# Substitutions in a nanobody against PrtN

The target is the pyocin activator protein PrtN from an unclassified Bradyrhizobium, or possibly one domain of it. The site is mostly helical, with adjoining loops, and mixes aromatic, small and charged side chains.

Target sequence: MLTGDCMTMLDLRQHYSSGGKPASRSFIYALEAQGELPPSVLLGGKRVWSRHAVLERDAARFRKAEERAVSSGKAA

Starting nanobody (VHH): QVQLVESGGGLVQAEGSLRLSCLVSGDTISVYYMGWYRQAPGKQREFVARITNNDDTKYADSVRGRFTISKDNSKKTLYLQMGSLQPEDTAVYYCRLVSLSDYWGQGTQVTVSS

Structure prediction before any mutation:
Amino acid sequence: MLTGDCMTMLDLRQHYSSGGKPASRSFIYALEAQGELPPSVLLGGKRVWSRHAVLERDAARFRKAEERAVSSGKAA
Amino acid sequence: QVQLVESGGGLVQAEGSLRLSCLVSGDTISVYYMGWYRQAPGKQREFVARITNNDDTKYADSVRGRFTISKDNSKKTLYLQMGSLQPEDTAVYYCRLVSLSDYWGQGTQVTVSS
């Protein structure tokens, strides 16, 4: 497991920064509660997330938004 | 809260050019995409182009090669450079920002005369 393969809480807070500031821990926990993050795993006792899985969840959210835009513009 | 305001629409002759702007007010998370959609009278809204926070772009086949999407993060502005305009490009153009929420502008009218 390479450092670039995993994201820590600090990495996630930076990844979802807003207005030039890292997101709060509460924001990250809310994303978890909403299913917008993959499950964390323990690596040497430290909670981490797969970078690939985080990026795939971001991409899936965008794909769903693209589908909504087409559907809302078309009846049946 | 995020608001999007389009500008730059208007009347232009066929084969002409036009640049649309979309000003983003408020803060959004750094993982997002922005895009342009359009809707002609009596037609369904259609995708035009989008750009992600990492500058990855995608275009509808009907506009590829004629339109260029870009953004200026320092000005919080999304652009659509439209070239070789044709009457079938006539529509209301909408700016969109997608993050965890879905935001739309009010639209700007583009009319291409023959």

Numbering runs sequentially along each chain and follows no antibody scheme. Nothing here comes from a binding experiment; every structure and outcome is a prediction.

In the starting model, the binder's CDR1 lies against target residues His15 to Gly19 and extends to Phe62 and Glu66. CDR3 meets the target's Phe27, Leu31 and the helical stretch from Arg61 to Arg68. Each design is made from the best one so far, called the incumbent, and compared with it.

## Tyr33 to His, Val98 to Thr and Leu100 to Gly

These substitutions probably impair binding severely. In the incumbent, Tyr33 rests on target Phe62 and Glu66, Val98 on target Phe62 and Ala65, and Leu100 on target Phe27, Leu31 and Arg61. The variant has no reliable placement. Lost hydrophobic surface is a plausible cause, though no single change can be blamed.

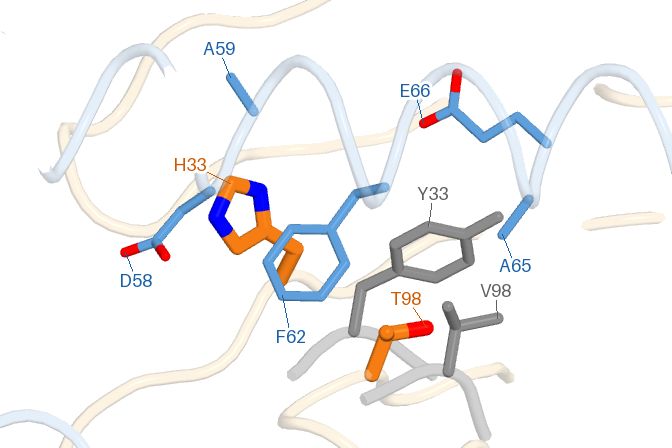
Tyr33 to His and Val98 to Thr near target Phe62, Ala65 and Glu66, with old side chains gray, new ones orange and target residues blue. Throughout, dashed lines are the polar contacts of just the one model drawn; the text counts only contacts that most of the models share.

## Tyr33 to Phe

If I had to sum up the prediction for Tyr33 to Phe in a word, it'd be worse, and by a wide margin. This CDR1 residue loses only its hydroxyl, yet the complex becomes uncertain. A ring could still cover target Phe62, so I infer that a polar tip matters beside target Glu66.

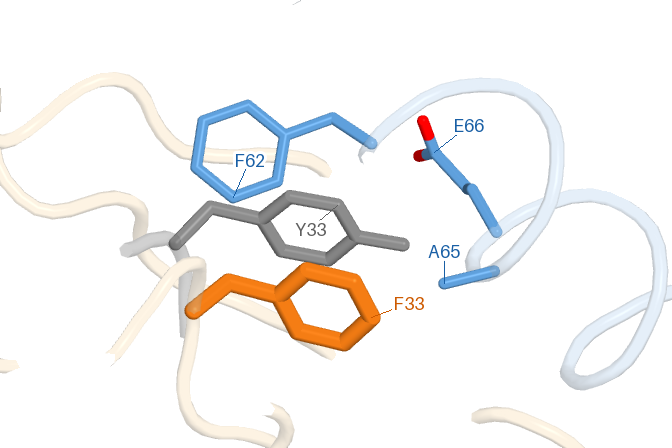
Tyr33 to Phe beside target Phe62, Ala65 and Glu66.

## Ser30 to Asn, Tyr33 to Leu and Thr52 to Asn

The modelled interaction between the target and this variant suffers greatly. Binder Ser30 normally hydrogen-bonds to target Ser17 and the His15 backbone, while Thr52 in CDR2 has no consistent partner. No dependable pose emerges. Asparagine may fit poorly at position 30, or leucine may be too nonpolar at 33.

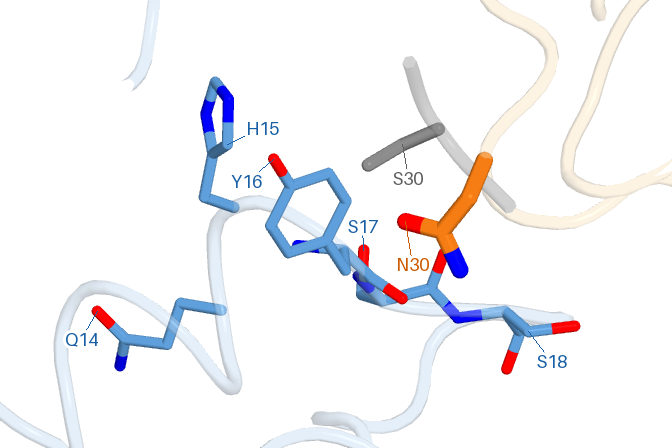
Ser30 to Asn beside target His15, Tyr16 and Ser17.

## Ser30 to Gly, Leu100 to Tyr and Asp102 to Lys

For this variant, binding probably deteriorates sharply. Glycine removes Ser30's hydroxyl, tyrosine adds bulk near target Phe27 and Leu31, and lysine reverses the charge that pairs with target Arg68. Any of these could explain why the nanobody finds no clear position.

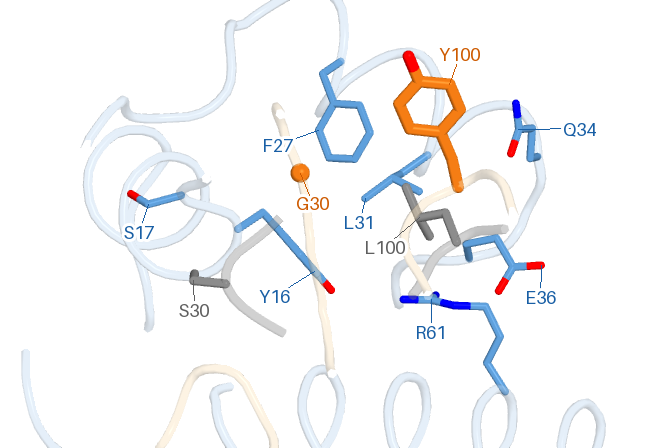
Leu100 to Tyr and Ser30 to Gly, with target Tyr16, Ser17, Phe27, Leu31 and Arg61.

## Tyr32 to His, Tyr33 to Arg and Ser99 to Asp

Predicted binding strength for this variant seems higher than for the incumbent, and all three substitutions are carried forward. Like the residues they replace, His32 only grazes target Phe62, and Asp99 only grazes target Arg61 and Phe62. Arg33 keeps tyrosine's contact with target Phe62 but not with Glu66, which also loses its salt bridge to binder Arg50.

These contacts don't explain the gain. Charge complementarity may contribute, since the arginine sits near an acidic target residue and the aspartate near a basic one.

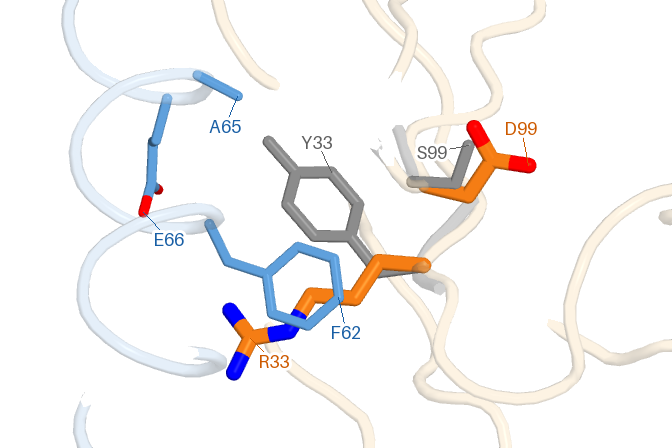
Tyr33 to Arg and Ser99 to Asp, with target Phe62, Ala65 and Glu66.

## Ile29 to Thr, Ser30 to Arg and Arg96 to Tyr

This mutant's predicted classification is strongly affinity-reducing. In the incumbent, Ile29 leans on target Tyr16, Ser30 bonds to target His15 and Ser17, and Arg96 in CDR3 lies against target Ala65 and hydrogen-bonds to its backbone. The variant cannot be placed reliably, perhaps because both binding loops are disturbed at once.

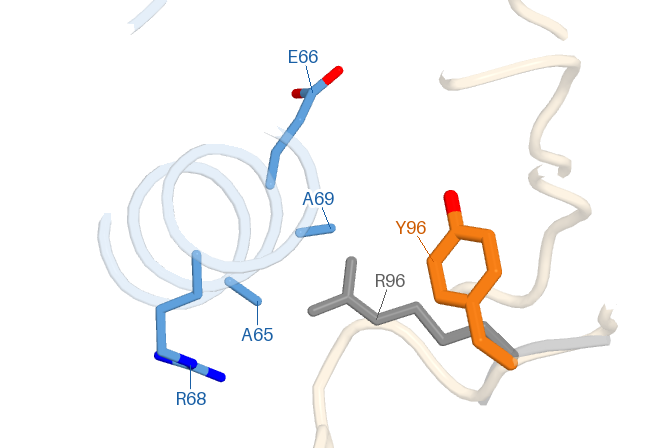
Arg96 to Tyr near target Ala65, Arg68 and Ala69.

## Asp27 to Glu, Thr28 to Gln and Arg96 to Asn

Together, these substitutions probably weaken binding a great deal. Binder Asp27 touches target Gly19 and binder Thr28 skims the same loop, where longer side chains may fit badly. Asparagine at 96 removes a positive charge close to target Arg68, but may be too short to reach the target's Ala65 backbone. Without a trustworthy pose, the cause stays open.

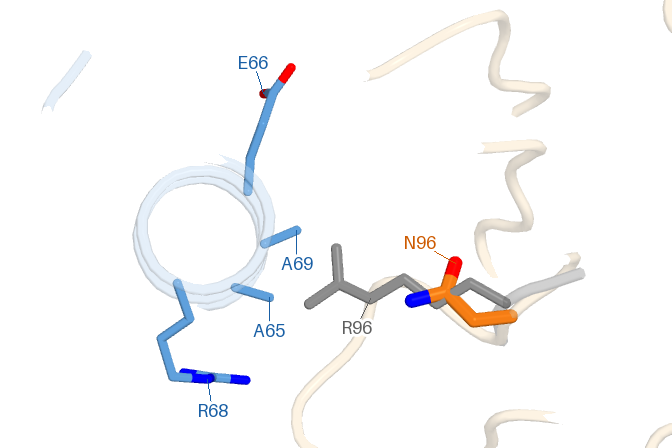
Arg96 to Asn near target Ala65, Arg68 and Ala69.

## Ile29 to Met, Val31 to Ile and Arg33 to Pro

In two words, the forecast for this trio is much worse. Binder Val31 nestles among target His15, Tyr16, Asp58 and Phe62, flanked by Ile29 and Arg33 of CDR1. No convincing complex survives. Isoleucine might crowd that space, methionine might sit differently on target Tyr16, and proline both removes a charge and constrains the backbone.

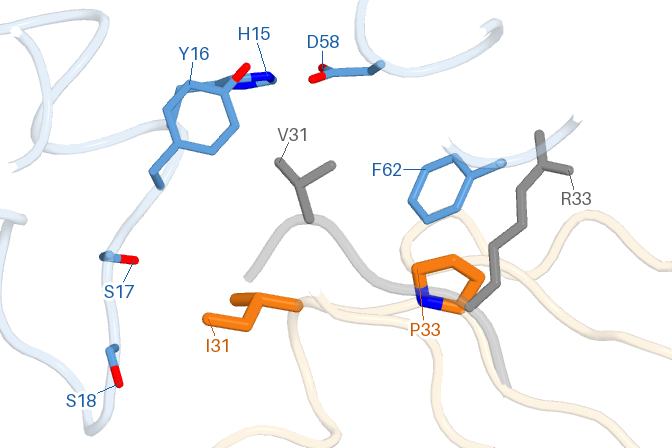
Val31 to Ile and Arg33 to Pro, with target His15, Tyr16, Asp58 and Phe62.

## Leu100 to Met

The computed interaction with the target benefits from Leu100 to Met, and this design becomes the incumbent. Leucine at this CDR3 position touches target Phe27, Leu31 and Arg61. Methionine keeps the latter two and trades Phe27 for Tyr16, while binder Ile29 regains a contact with Phe27. A flexible, unbranched side chain may let the two loops share this hydrophobic patch more comfortably.

In this model, binder Arg33 also forms a salt bridge with target Glu66.

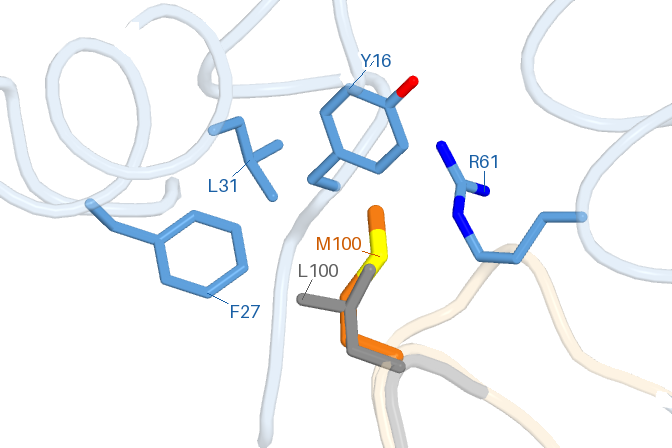
Leu100 to Met among target Tyr16, Phe27, Leu31 and Arg61.

## Val31 to Ala

With Val31 to Ala, binding is expected to deteriorate steeply. The incumbent's valine contacts target His15, Asp58 and Phe62, bridging stretches far apart in sequence. Alanine yields no settled pose, plausibly because losing two methyl groups leaves a gap between them.

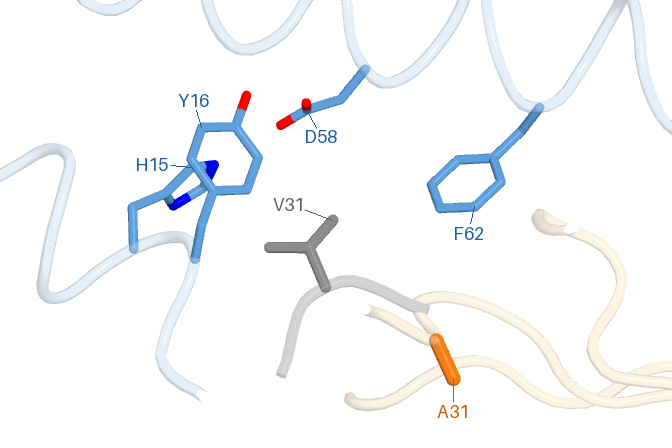
Val31 to Ala among target His15, Tyr16, Asp58 and Phe62.

## Arg33 to Val

Modelled binding strength for Arg33 to Val seems far lower than for the incumbent. Arginine both lies on target Phe62 and pairs with target Glu66. Short, nonpolar valine cannot make that salt bridge, which may be why its placement is unresolved.

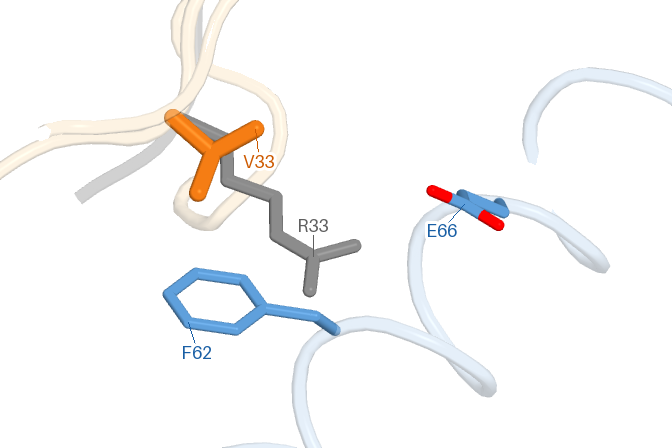
Arg33 to Val beside target Phe62 and Glu66.

## Arg33 to Ser

Arg33 to Ser is classed, by prediction, as heavily affinity-reducing. No credible pose replaces the contacts with target Phe62 and Glu66. Serine has a hydroxyl, as the original tyrosine does, so polarity alone appears insufficient: the position seems to need reach as well.

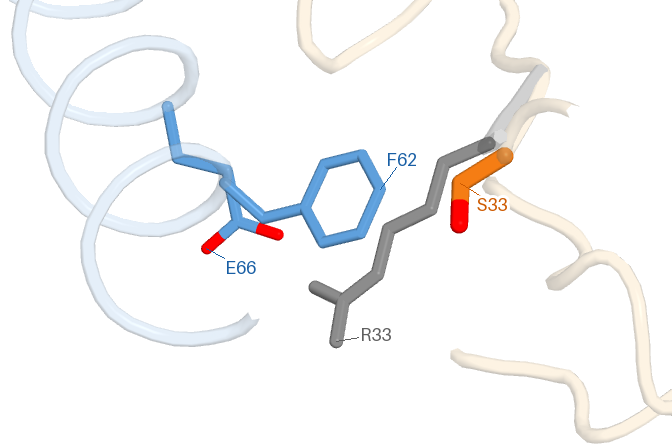
Arg33 to Ser beside target Phe62 and Glu66.

## Ile29 to Leu, Asp99 to Gly and Asp102 to Ala

This combination is predicted to impair binding badly. Alanine removes the salt bridge to target Arg68, leucine reshapes the side chain facing target Tyr16 and Phe27, and glycine may loosen CDR3, although Asp99 itself makes little contact. The resulting complex is too uncertain to separate these effects.

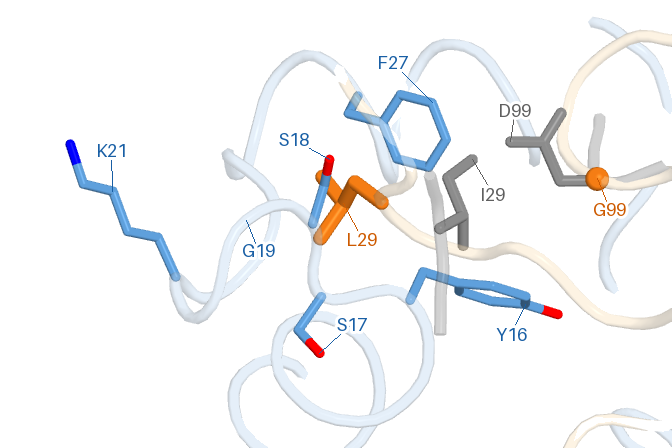
Ile29 to Leu and Asp99 to Gly, with target Tyr16, Ser17 and Phe27.

## Ile29 to Val

My one-word summary of the prediction for Ile29 to Val would be neutral. Valine stays on target Tyr16 but gives up target Phe27, suggesting that this second contact is dispensable. With the two designs about level, the incumbent keeps its isoleucine.

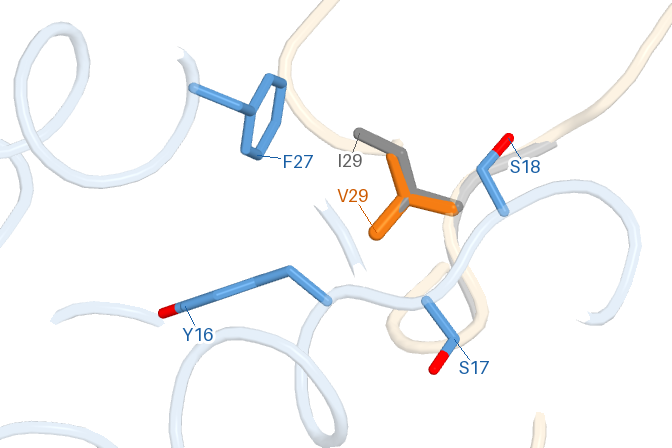
Ile29 to Val near target Tyr16 and Phe27.

## Thr28 to Glu

The predicted interaction between the target and the Thr28 to Glu variant suffers severely. In the incumbent, Thr28 makes a backbone hydrogen bond with target Ser18; the variant has no well-defined pose. Glutamate could in principle keep such a bond, so the contact alone doesn't explain the loss. Threonine may help shape CDR1.

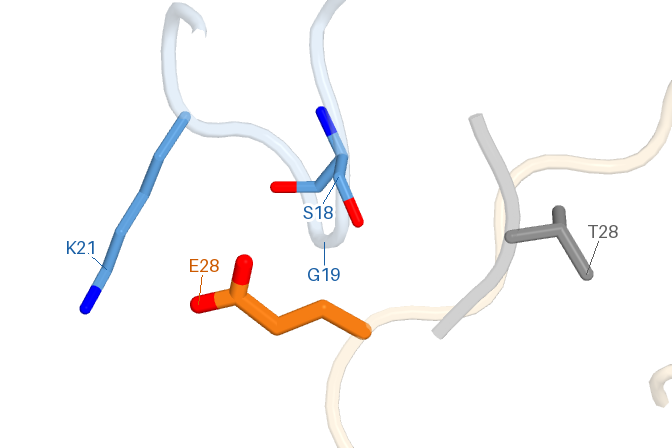
Thr28 to Glu near target Ser18, Gly19 and Lys21.

## Val31 to Leu, Arg33 to Ser and Arg96 to Tyr

For this variant, binding probably deteriorates drastically. The original residues engage target His15, Asp58, Phe62, Ala65 and Glu66, and their replacements give no reliable arrangement. Arg33 to Ser is already very costly alone, so this design says little about the other two substitutions.

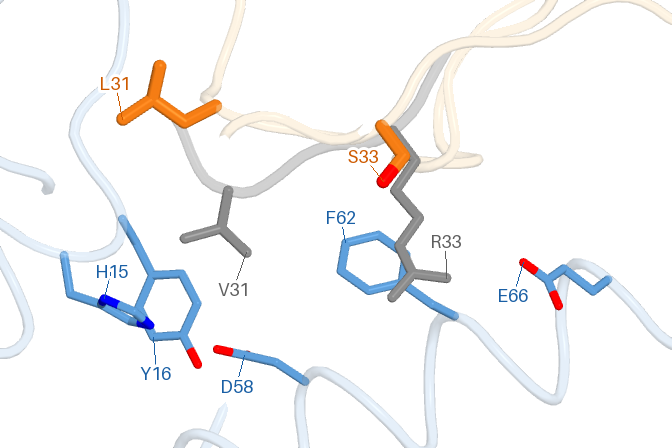
Val31 to Leu and Arg33 to Ser, with target His15, Asp58, Phe62 and Glu66.

## What the predictions favor

The best design carries Tyr32 to His, Tyr33 to Arg, Ser99 to Asp and Leu100 to Met. It is predicted to bind far better than the starting nanobody, with a confidently modelled interface.

Final sequence: QVQLVESGGGLVQAEGSLRLSCLVSGDTISVHRMGWYRQAPGKQREFVARITNNDDTKYADSVRGRFTISKDNSKKTLYLQMGSLQPEDTAVYYCRLVDMSDYWGQGTQVTVSS

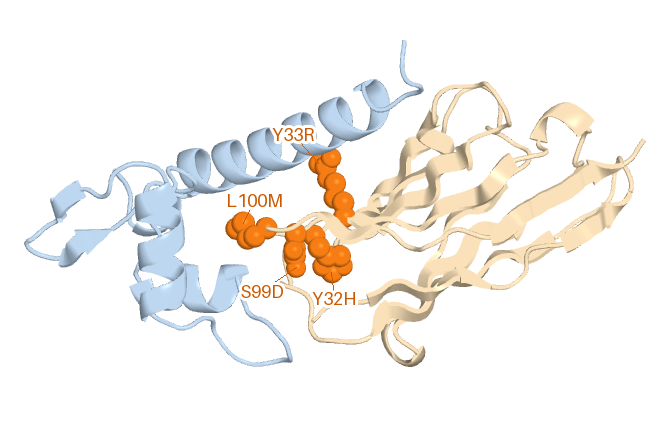
The whole final complex, with the target pale blue, the binder pale orange and the substituted side chains as orange spheres.

In CDR1, the predictions favor valine at 31, packed among target His15, Asp58 and Phe62, and a long, polar-tipped residue at 33, where arginine spans target Phe62 and Glu66. Position 29 accepts isoleucine or valine against target Tyr16. Binder Thr28 and Ser30 supply hydrogen bonds along the target's His15 to Ser18 stretch.

In CDR3, they favor methionine at 100. The best design also keeps Val98 on target Phe62 and Ala65, Arg96 at the target's Ala65 backbone and Asp102 paired with target Arg68, although these three, like Ser30, are never changed alone. From the framework, Tyr37 and Trp104 cover target Ala69, and Arg45 hydrogen-bonds to target Ser72.

The clearest things to avoid, by prediction, are shrinking binder position 31 to alanine, placing glutamate at 28, and putting a short or wholly nonpolar side chain at 33.